Redesigning a minibinder against a heavy-metal-associated domain protein, one change at a time

The target is the heavy-metal-associated domain-containing protein from Rhizobacter sp., or possibly one domain of it.

Target sequence: MITFKVRDMFSSRSAGTIVKSVKALDSGARVRVNMETHSVEIEPSWARPDALREAIGKAGFTPGLAKVSPPKPPFASDVDLSLP

Starting binder, a 94-residue minibinder: SPPPYFFRLNQDIEDVAIELIAEGPPDIPSRTLRVSRKEAKKLIKELKKIYPNDSEEDLEDTLIGLLISIMQEGEPDWEKAIKAKIAELKKAAQ

Structure prediction before any mutation:
Amino acid sequence: MITFKVRDMFSSRSAGTIVKSVKALDSGARVRVNMETHSVEIEPSWARPDALREAIGKAGFTPGLAKVSPPKPPFASDVDLSLP
Amino acid sequence: SPPPYFFRLNQDIEDVAIELIAEGPPDIPSRTLRVSRKEAKKLIKELKKIYPNDSEEDLEDTLIGLLISIMQEGEPDWEKAIKAKIAELKKAAQ
């Protein structure tokens, strides 16, 4: 999973543009947009983080650096709890 | 909180302007939303009334974003929901 902060993503139009730009690069990509955190989470089919960042930049946005994490289920199945 | 959907966008289907596939966790069925080219033209005309200086490409991007929001909210009747969202945008622009 590849995550970008896109702080200038303020509207439904911005979200639509980003999804369309990612799809144009990687037609099998899955995209989740969080307008409250200004986050774009991408499960690519083949695209690398640098290509995805460039696509978002060319669409007119200012993406942060890519954060690469393992794919995780969208459902809350992982519990990150450590208690003394 | 809304379902954690990931979206795939497909715009290469002959009679379908927008296909959005919302994929959730394995225990939640995927949802598919399809907007015909005729319906998309009608919705874009409504959006053009609100944003007369926006290009048709920008208005289509707005439509895609609104549809994503509707699917994330879990609304089963997207045609009713999209009309409601456009009405809210029209009201806010006045």
């Amino acid at each position: 999973m590849i995550t970008f902060k896109v702080r200038d993503m303020f509207s439904s139009r911005s979200a639509g543009t980003i999804v369309k730009s990612v799809k144009a690069l990687d037609s099998g990509a899955r995209v989740r947009v969080n307008m409250e955190t200004h986050s774009v989470e991408i499960e690519p089919s083949w695209a690398r983080p640098d290509a995805l960042r460039e696509a978002i930049g060319k669409a007119g946005f200012t993406p942060g650096l890519a954060k690469v994490s393992p794919p995780k289920p969208p459902f809350a199945s992982d519990v990150d709890l450590s208690l003394p | 909180s809304p379902p954690p959907y990931f979206f795939r966008l497909n715009q290469d289907i002959e009679d379908v302007a927008i296909e959005l596939i919302a994929e959730g966790p394995p225990d939640i069925p995927s949802r598919t939303l399809r907007v015909s080219r005729k319906e998309a033209k009608k919705l874009i005309k409504e959006l053009k009334k609100i944003y007369p200086n926006d290009s048709e490409e920008d208005l289509e991007d707005t439509l895609i974003g609104l549809l994503i929001s509707i699917m994330q909210e879990g609304e089963p009747d997207w045609e009713k929901a999209i009309k409601a969202k456009i009405a809210e945008l029209k009201k806010a622009a006045q």

Every structure and every outcome described here is computed; nothing has been measured in a laboratory.

The first round makes the change L66W, on the binder's second helix, and the design ranks worse than the starting binder, which stays the baseline. Leu66 rests against the target's Ser12. Trp66 keeps only a slight touch there, and the binder's Asp61 loses its contact with the target's Arg13. The likely reason is size: tryptophan is much bulkier than leucine.

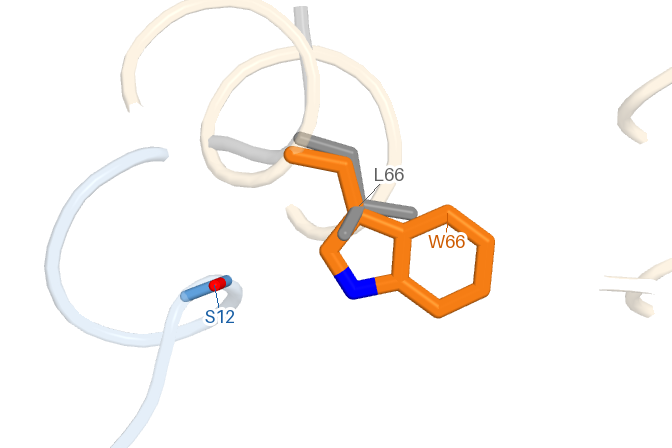
Close-up of L66W beside the target's Ser12, with the old side chain in gray, the new one in orange and the target in blue. Here and below, any dashes link polar atoms that lie close in one sampled model; a bond that most other predictions lack is treated as absent in the text.

Next comes G65L, one position earlier on the same helix. It ranks far worse, and the baseline is unchanged. Gly65 lies lightly against the target's Ser12 and Gly16, and with leucine there the model no longer settles on a reliable placement. Glycine has no side chain, so leucine probably asks for room that this close approach doesn't offer.

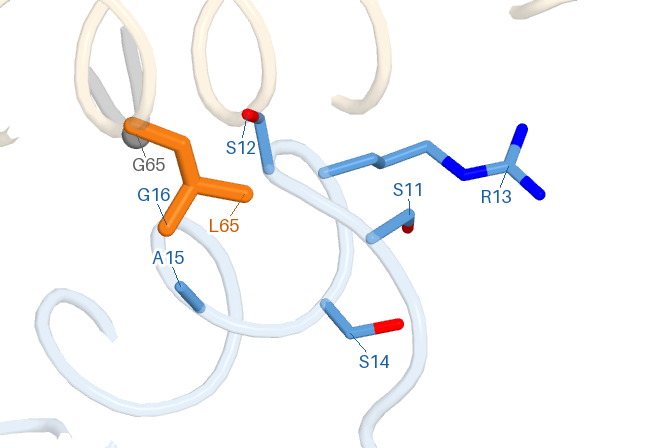
Close-up of G65L, laid onto the earlier design's pose, near the target's Ser12, Arg13 and Gly16.

The third round tries F6Y, on the binder's first strand. This ranks far worse, so the baseline holds. Phe6 sits among the target's Met1, Arg30, Val31, Arg32, Glu41 and Glu43, but the model can't place the tyrosine version with confidence. Tyrosine keeps the aromatic ring and adds a hydroxyl, so the trouble may be a polar group without a dependable partner.

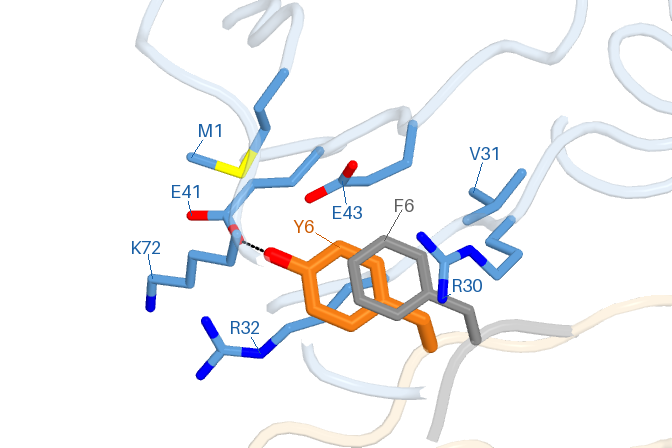
Close-up of F6Y among target residues including Met1, Arg30, Arg32 and Glu41.

F7L/L9T/D27S changes two residues on the first strand and one in a loop. The trio ranks worse and is set aside. In the baseline, Phe7 pairs backbone to backbone with the target's Val31, while Leu9 lies against Val19, Lys20 and Lys23 and its backbone hydrogen-bonds to Lys23. All of that goes as the binder shifts to a new pose, where its Glu19, Leu20 and Ile21 meet the target's Ser82, Leu81 and Asp80. Threonine is smaller and more polar than leucine, which may weaken the hold at position 9, but the round can't separate the three changes.

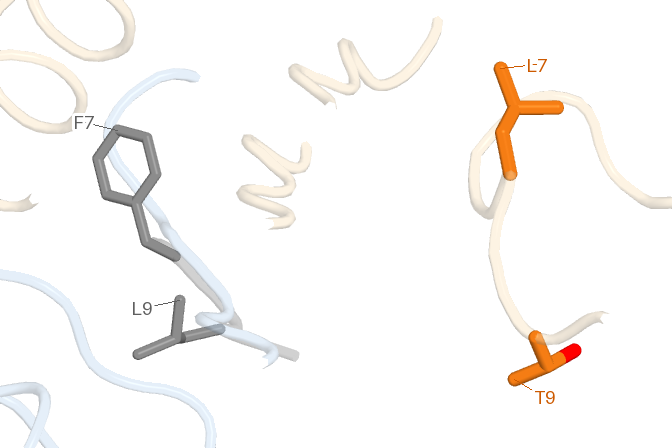
Close-up of F7L and L9T, with the old binder laid onto the new pose and no target residue close enough to be drawn.

The following round makes S69L, on the second helix, and it ranks far better. S69L becomes part of the baseline. Ser69 has no lasting contact with the target, whereas Leu69 reaches the target's Met35. A greasy side chain meeting another greasy one is a plausible source of the predicted gain.

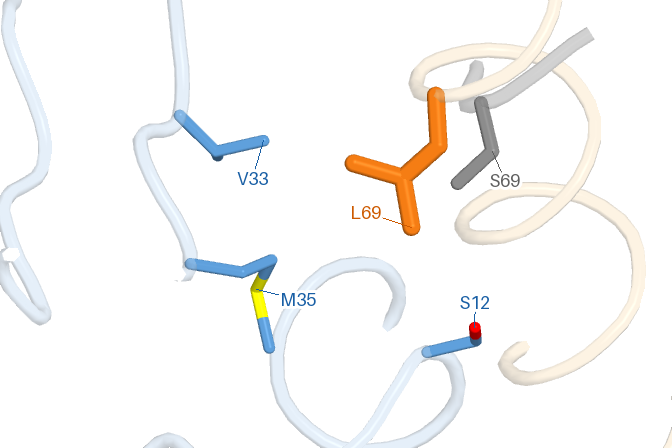
Close-up of S69L near the target's Ser12, Val33 and Met35.

L9F/E23V/Q72I touches both strands and the second helix. The combination ranks far worse, and the S69L design remains the baseline. There, Leu9 lies against the target's Val19 and Lys20, Glu23 forms a salt bridge with Arg30, and the side chain of Gln72 hydrogen-bonds to the backbone of Val33. The changed design has no reliable placement. Valine and isoleucine can't replace those polar contacts, which may be part of the cause, though no single change can be blamed from this round.

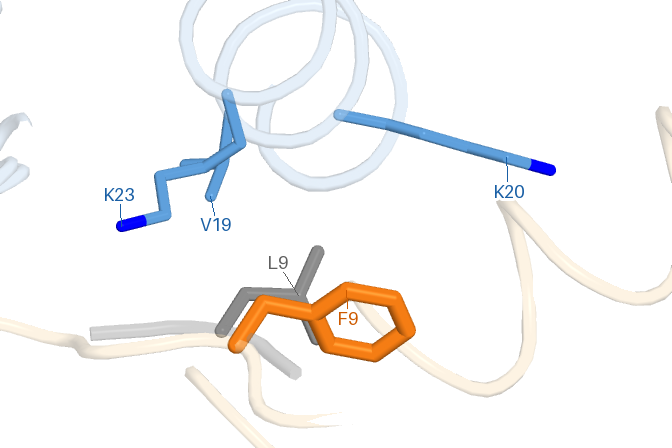
Close-up of L9F near the target's Val19, Lys20 and Lys23.

Then comes E60R, on the second helix, which ranks far worse and isn't kept. Glu60 forms a salt bridge with the target's Lys20. Arginine puts a positive charge where the negative one was, so repulsion from Lys20 is the likely problem, and the model gives no trustworthy pose.

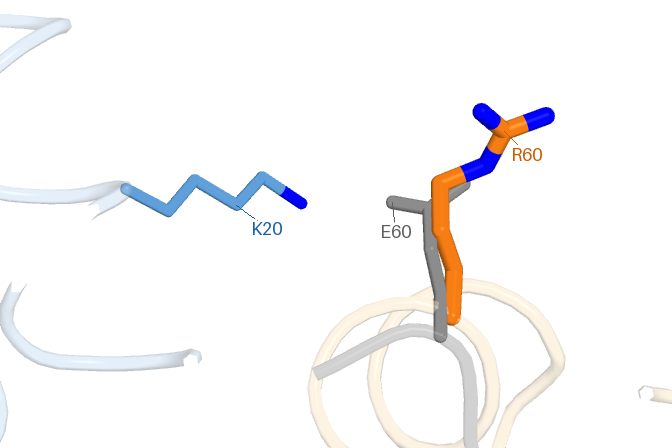
Close-up of E60R facing the target's Lys20.

F6Y/D61N/L66F brings tyrosine back to position 6 in new company. The result ranks about the same as the baseline, which stays in place. Tyr6 keeps most of the contacts of Phe6, loses Glu43, and hydrogen-bonds to the target's Glu41 and Lys72. Asn61 gives up the salt bridge that Asp61 makes with Lys20 but hydrogen-bonds to both Lys20 and Thr17, and Phe66 still rests on Ser12. Here the tyrosine hydroxyl has polar partners, which may be why it is tolerated, although the other two changes could also contribute.

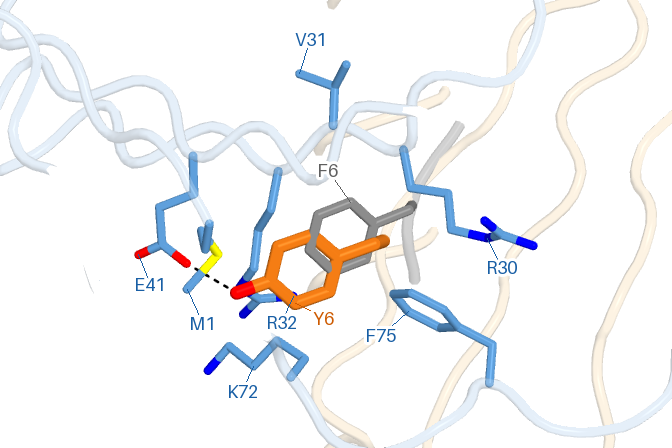
Close-up of F6Y near target residues including Arg30, Arg32, Glu41 and Lys72.

F6N puts a small polar residue at the same position. It ranks far worse, and the baseline doesn't move. Asn6 hydrogen-bonds to the target's Lys23 and still touches Arg30, but the rest of phenylalanine's neighbors are gone. The binder shifts, Phe7 loses its backbone pairing with Val31, and Leu9 leaves Val19 and Lys20. Asparagine is probably too small and too polar to fill the space of an aromatic ring.

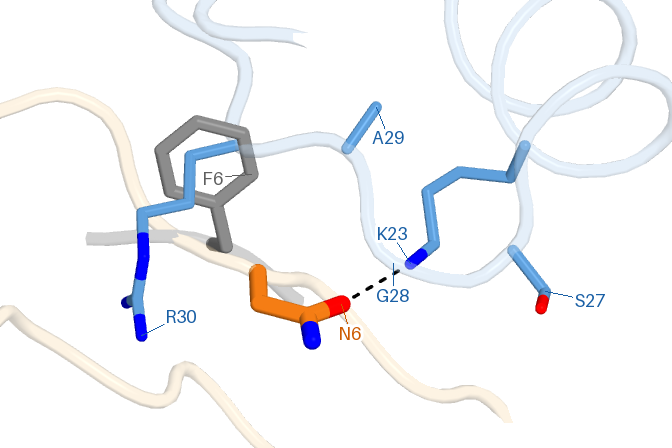
Close-up of F6N, with the old binder laid onto the new pose, near target residues including Lys23, Gly28 and Arg30.

With F6I, position 6 stays greasy but loses its ring. This also ranks far worse and isn't carried forward. The model has no dependable placement for Ile6 among Met1, Arg30, Val31, Arg32, Glu41 and Glu43. Being hydrophobic is apparently not enough here; the larger, flat ring of phenylalanine seems to matter.

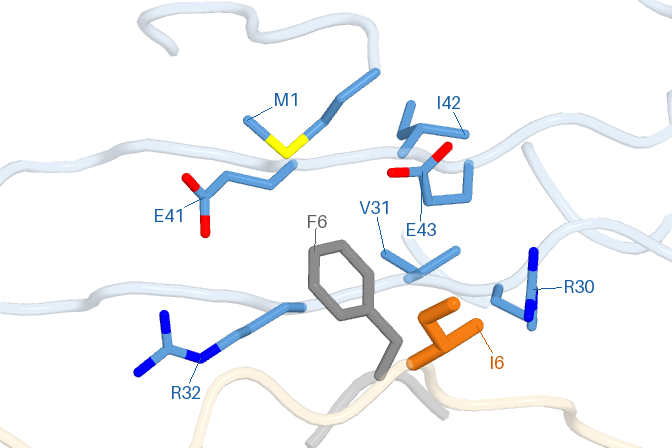
Close-up of F6I, laid onto the earlier design's pose, among target residues including Met1, Arg30, Arg32 and Glu41.

Y5H/Q11N/E60D changes two loop residues and the helix residue that faces Lys20. The set ranks far worse, leaving the baseline as it was. Asp60 has no lasting contact, and the binder's Glu57 takes over the salt bridge with Lys20 in a shifted pose. His5 grazes the target's Leu83 instead of Arg32, Asn11 loses a light touch on Lys20, and Phe6 leaves Met1, Val31 and Glu41. Aspartate is shorter than glutamate and may not reach Lys20, but the three changes can't be told apart.

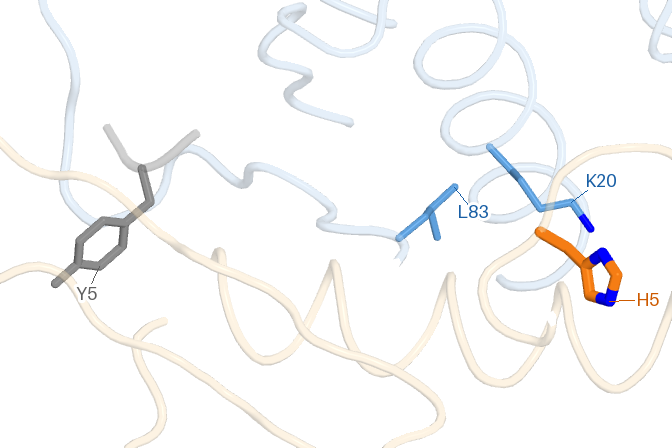
Close-up of Y5H, with the old binder laid onto the new pose, and the target's Lys20 and Leu83.

Q72I now stands alone. It ranks far worse, so glutamine remains in the baseline. Gln72 lies against the target's Arg32, and its side chain hydrogen-bonds to the backbone of Val33. Isoleucine can't form that hydrogen bond, which is the likeliest reason the model loses confidence in the pose.

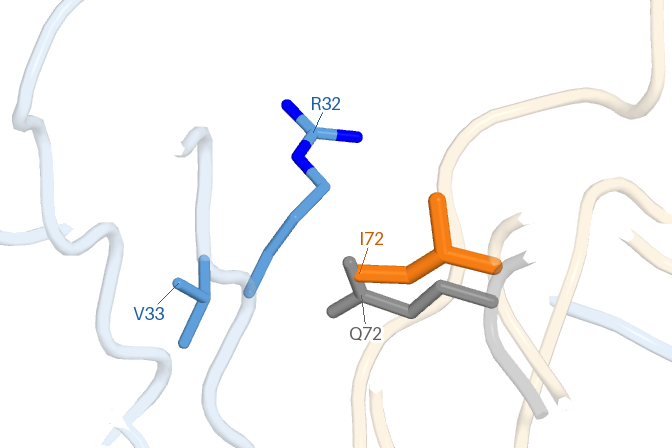
Close-up of Q72I near the target's Arg32 and Val33.

On the first strand, F7V ranks better and joins S69L in the baseline. Val7 keeps the backbone pairing with the target's Val31, and neither side chain shows a lasting contact of its own, so the contacts don't explain the gain. Valine is generally at home in strands, which may help the binder hold its shape.

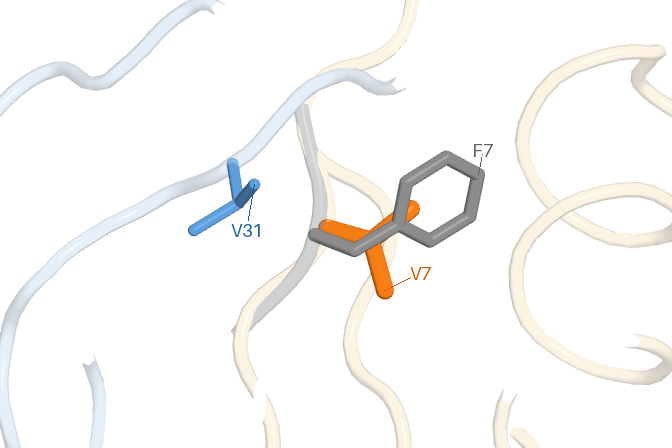
Close-up of F7V beside the target's Val31.

D58E lengthens an acidic side chain on the second helix. It ranks about the same, and the baseline keeps aspartate. Asp58 touches the target's Arg13; Glu58 does too and adds a salt bridge. That extra link brings no clear predicted benefit, perhaps because the site is open to water, where such pairs are often worth little.

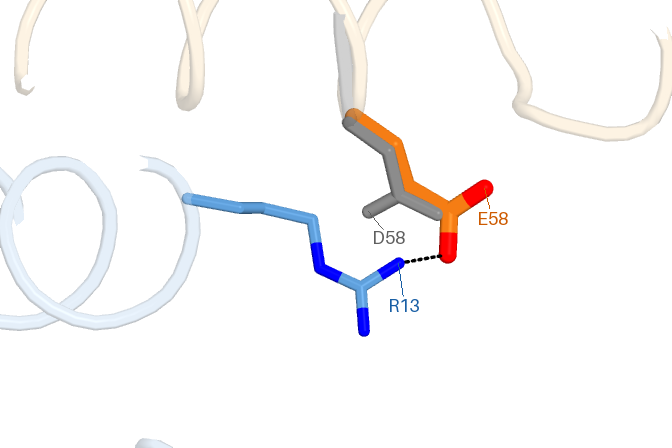
Close-up of D58E beside the target's Arg13.

F6I/D27L/D58E ranks far worse, and the baseline stands. Ile6, Leu27 and Glu58 all lack a reliable placement against the target. F6I alone has already ranked far worse and D58E alone about the same, so the loss of the aromatic ring is the likely main cause. D27L, in a loop without steady target contact, remains untested by itself.

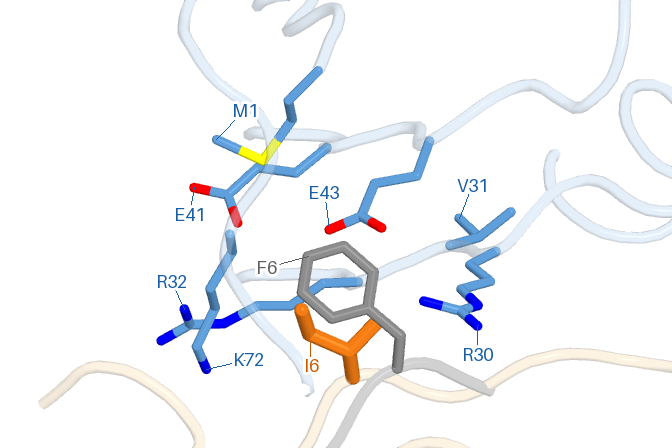
Close-up of F6I among target residues including Met1, Arg30, Arg32 and Glu41.

S30T/I68V/I82L makes three conservative changes, in a loop, the second helix and the third helix. Together they rank better, and all three enter the baseline. Val68 still rests on the target's Val19, as Ile68 does, while positions 30 and 82 have no steady target contact before or after. Gln72 even loses its contact with Arg32. The contacts therefore don't account for the gain, and the round can't say which change brings it.

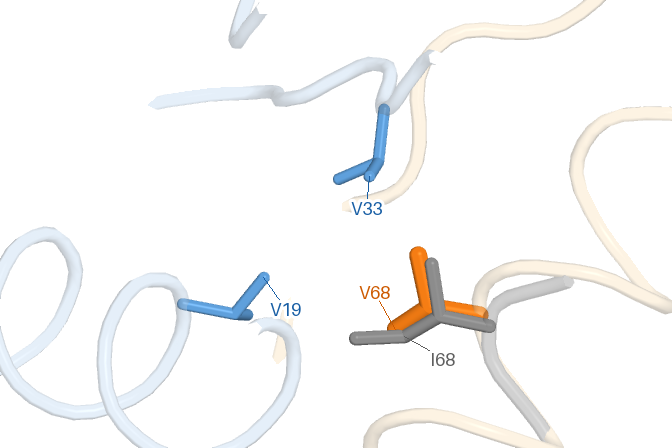
Close-up of I68V near the target's Val19 and Val33.

G65N returns to the glycine on the second helix. It ranks far worse and isn't adopted. Asparagine is smaller than leucine and polar, yet it too leaves the model without a dependable pose near Ser12 and Gly16. Since both replacements fail in the predictions, lack of space for any sizable side chain is the simplest explanation.

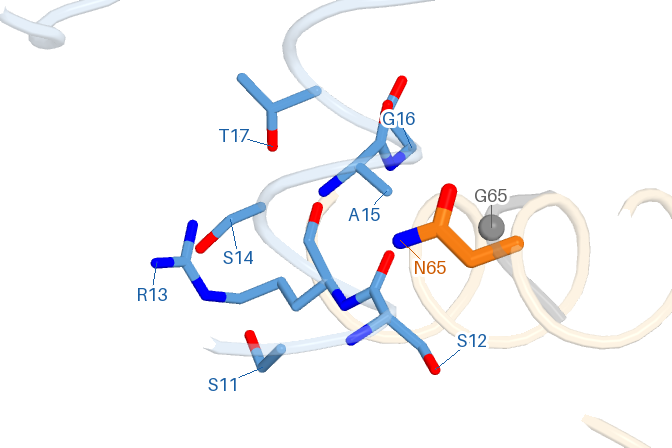
Close-up of G65N, laid onto the earlier design's pose, near target residues including Ser12, Arg13 and Gly16.

D58K reverses the charge opposite Arg13. The design ranks about the same, and aspartate stays in the baseline. Lys58 still touches Arg13 despite the like charges. Lysine is long and flexible, so it may be able to turn its charge away.

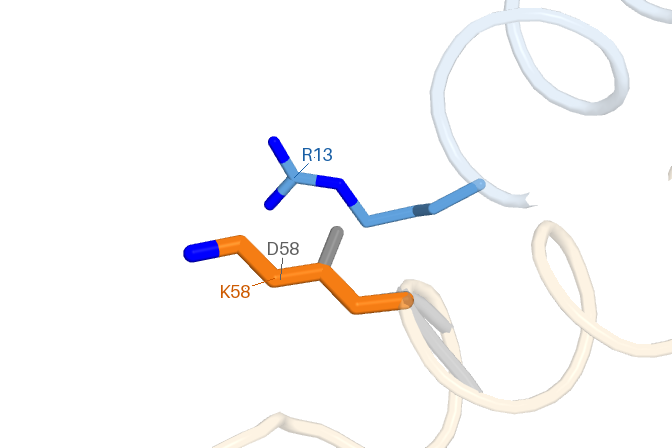
Close-up of D58K, with the old binder laid onto the new pose, beside the target's Arg13.

L66P/L69W/Q72I alters three contact residues on the second helix. It ranks far worse, and the baseline is kept. There, Leu66 rests on the target's Ser12, Leu69 on Val33 and Met35, and Gln72 bonds through its side chain to the backbone of Val33. None of the replacements has a reliable placement. Q72I ranks far worse alone, and proline tends to disrupt helices, so L69W can't be judged from this round.

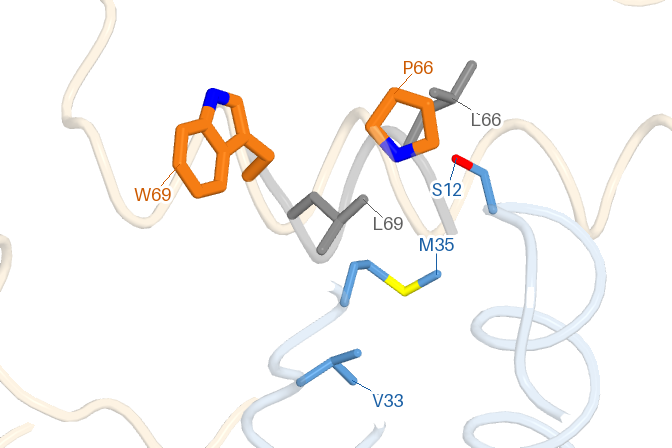
Close-up of L66P and L69W, laid onto the earlier design's pose, near the target's Ser12, Val33 and Met35.

The best design is therefore the starting binder with F7V, S30T, I68V, S69L and I82L. It ranks far better than the start, and its predicted interface is a confident one.

Final binder: SPPPYFVRLNQDIEDVAIELIAEGPPDIPTRTLRVSRKEAKKLIKELKKIYPNDSEEDLEDTLIGLLVLIMQEGEPDWEKALKAKIAELKKAAQ

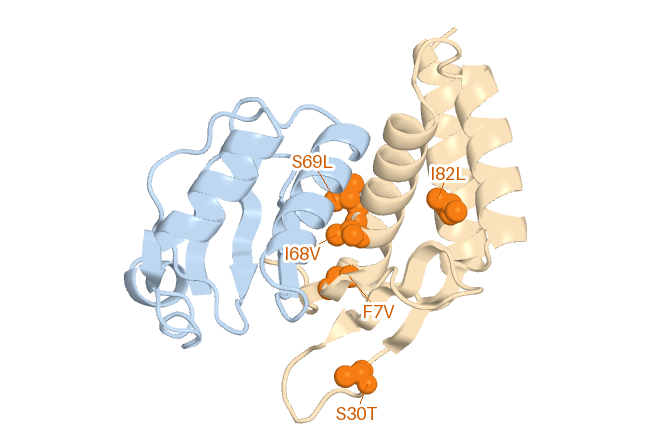
The whole final complex, with the target in pale blue, the binder in pale orange and the side chains that differ from the start as orange spheres.

What does this target want from a binder? On the first strand, the predictions favor phenylalanine at position 6, set among Met1, Arg30, Val31, Arg32, Glu41 and Glu43. Asparagine and isoleucine rank far worse there, and so does tyrosine alone, though tyrosine is tolerated alongside D61N and L66F. Valine suits position 7, where the backbone pairs with Val31. Leu9 covers Val19, Lys20 and Lys23, but it has been changed only in company, so its own importance is less certain.

On the second helix, position 60 favors glutamate facing Lys20, and a positive charge there should be avoided. Position 61 also works with Thr17 and Lys20; aspartate serves well, and asparagine is tolerated in combination. Position 65 should stay glycine. Position 66 suits leucine, with tryptophan ranking worse. Position 69 favors leucine against Val33 and Met35, and position 72 needs glutamine's hydrogen bond to the backbone of Val33, which isoleucine can't supply. Position 58 is forgiving: aspartate, glutamate and lysine rank about the same beside Arg13.

The broad pattern is a greasy strand and helix face, with acidic groups placed to meet the target's lysines and arginines. The predictions favor filling an unused greasy spot, as S69L does, over adding bulk where the helix already sits close.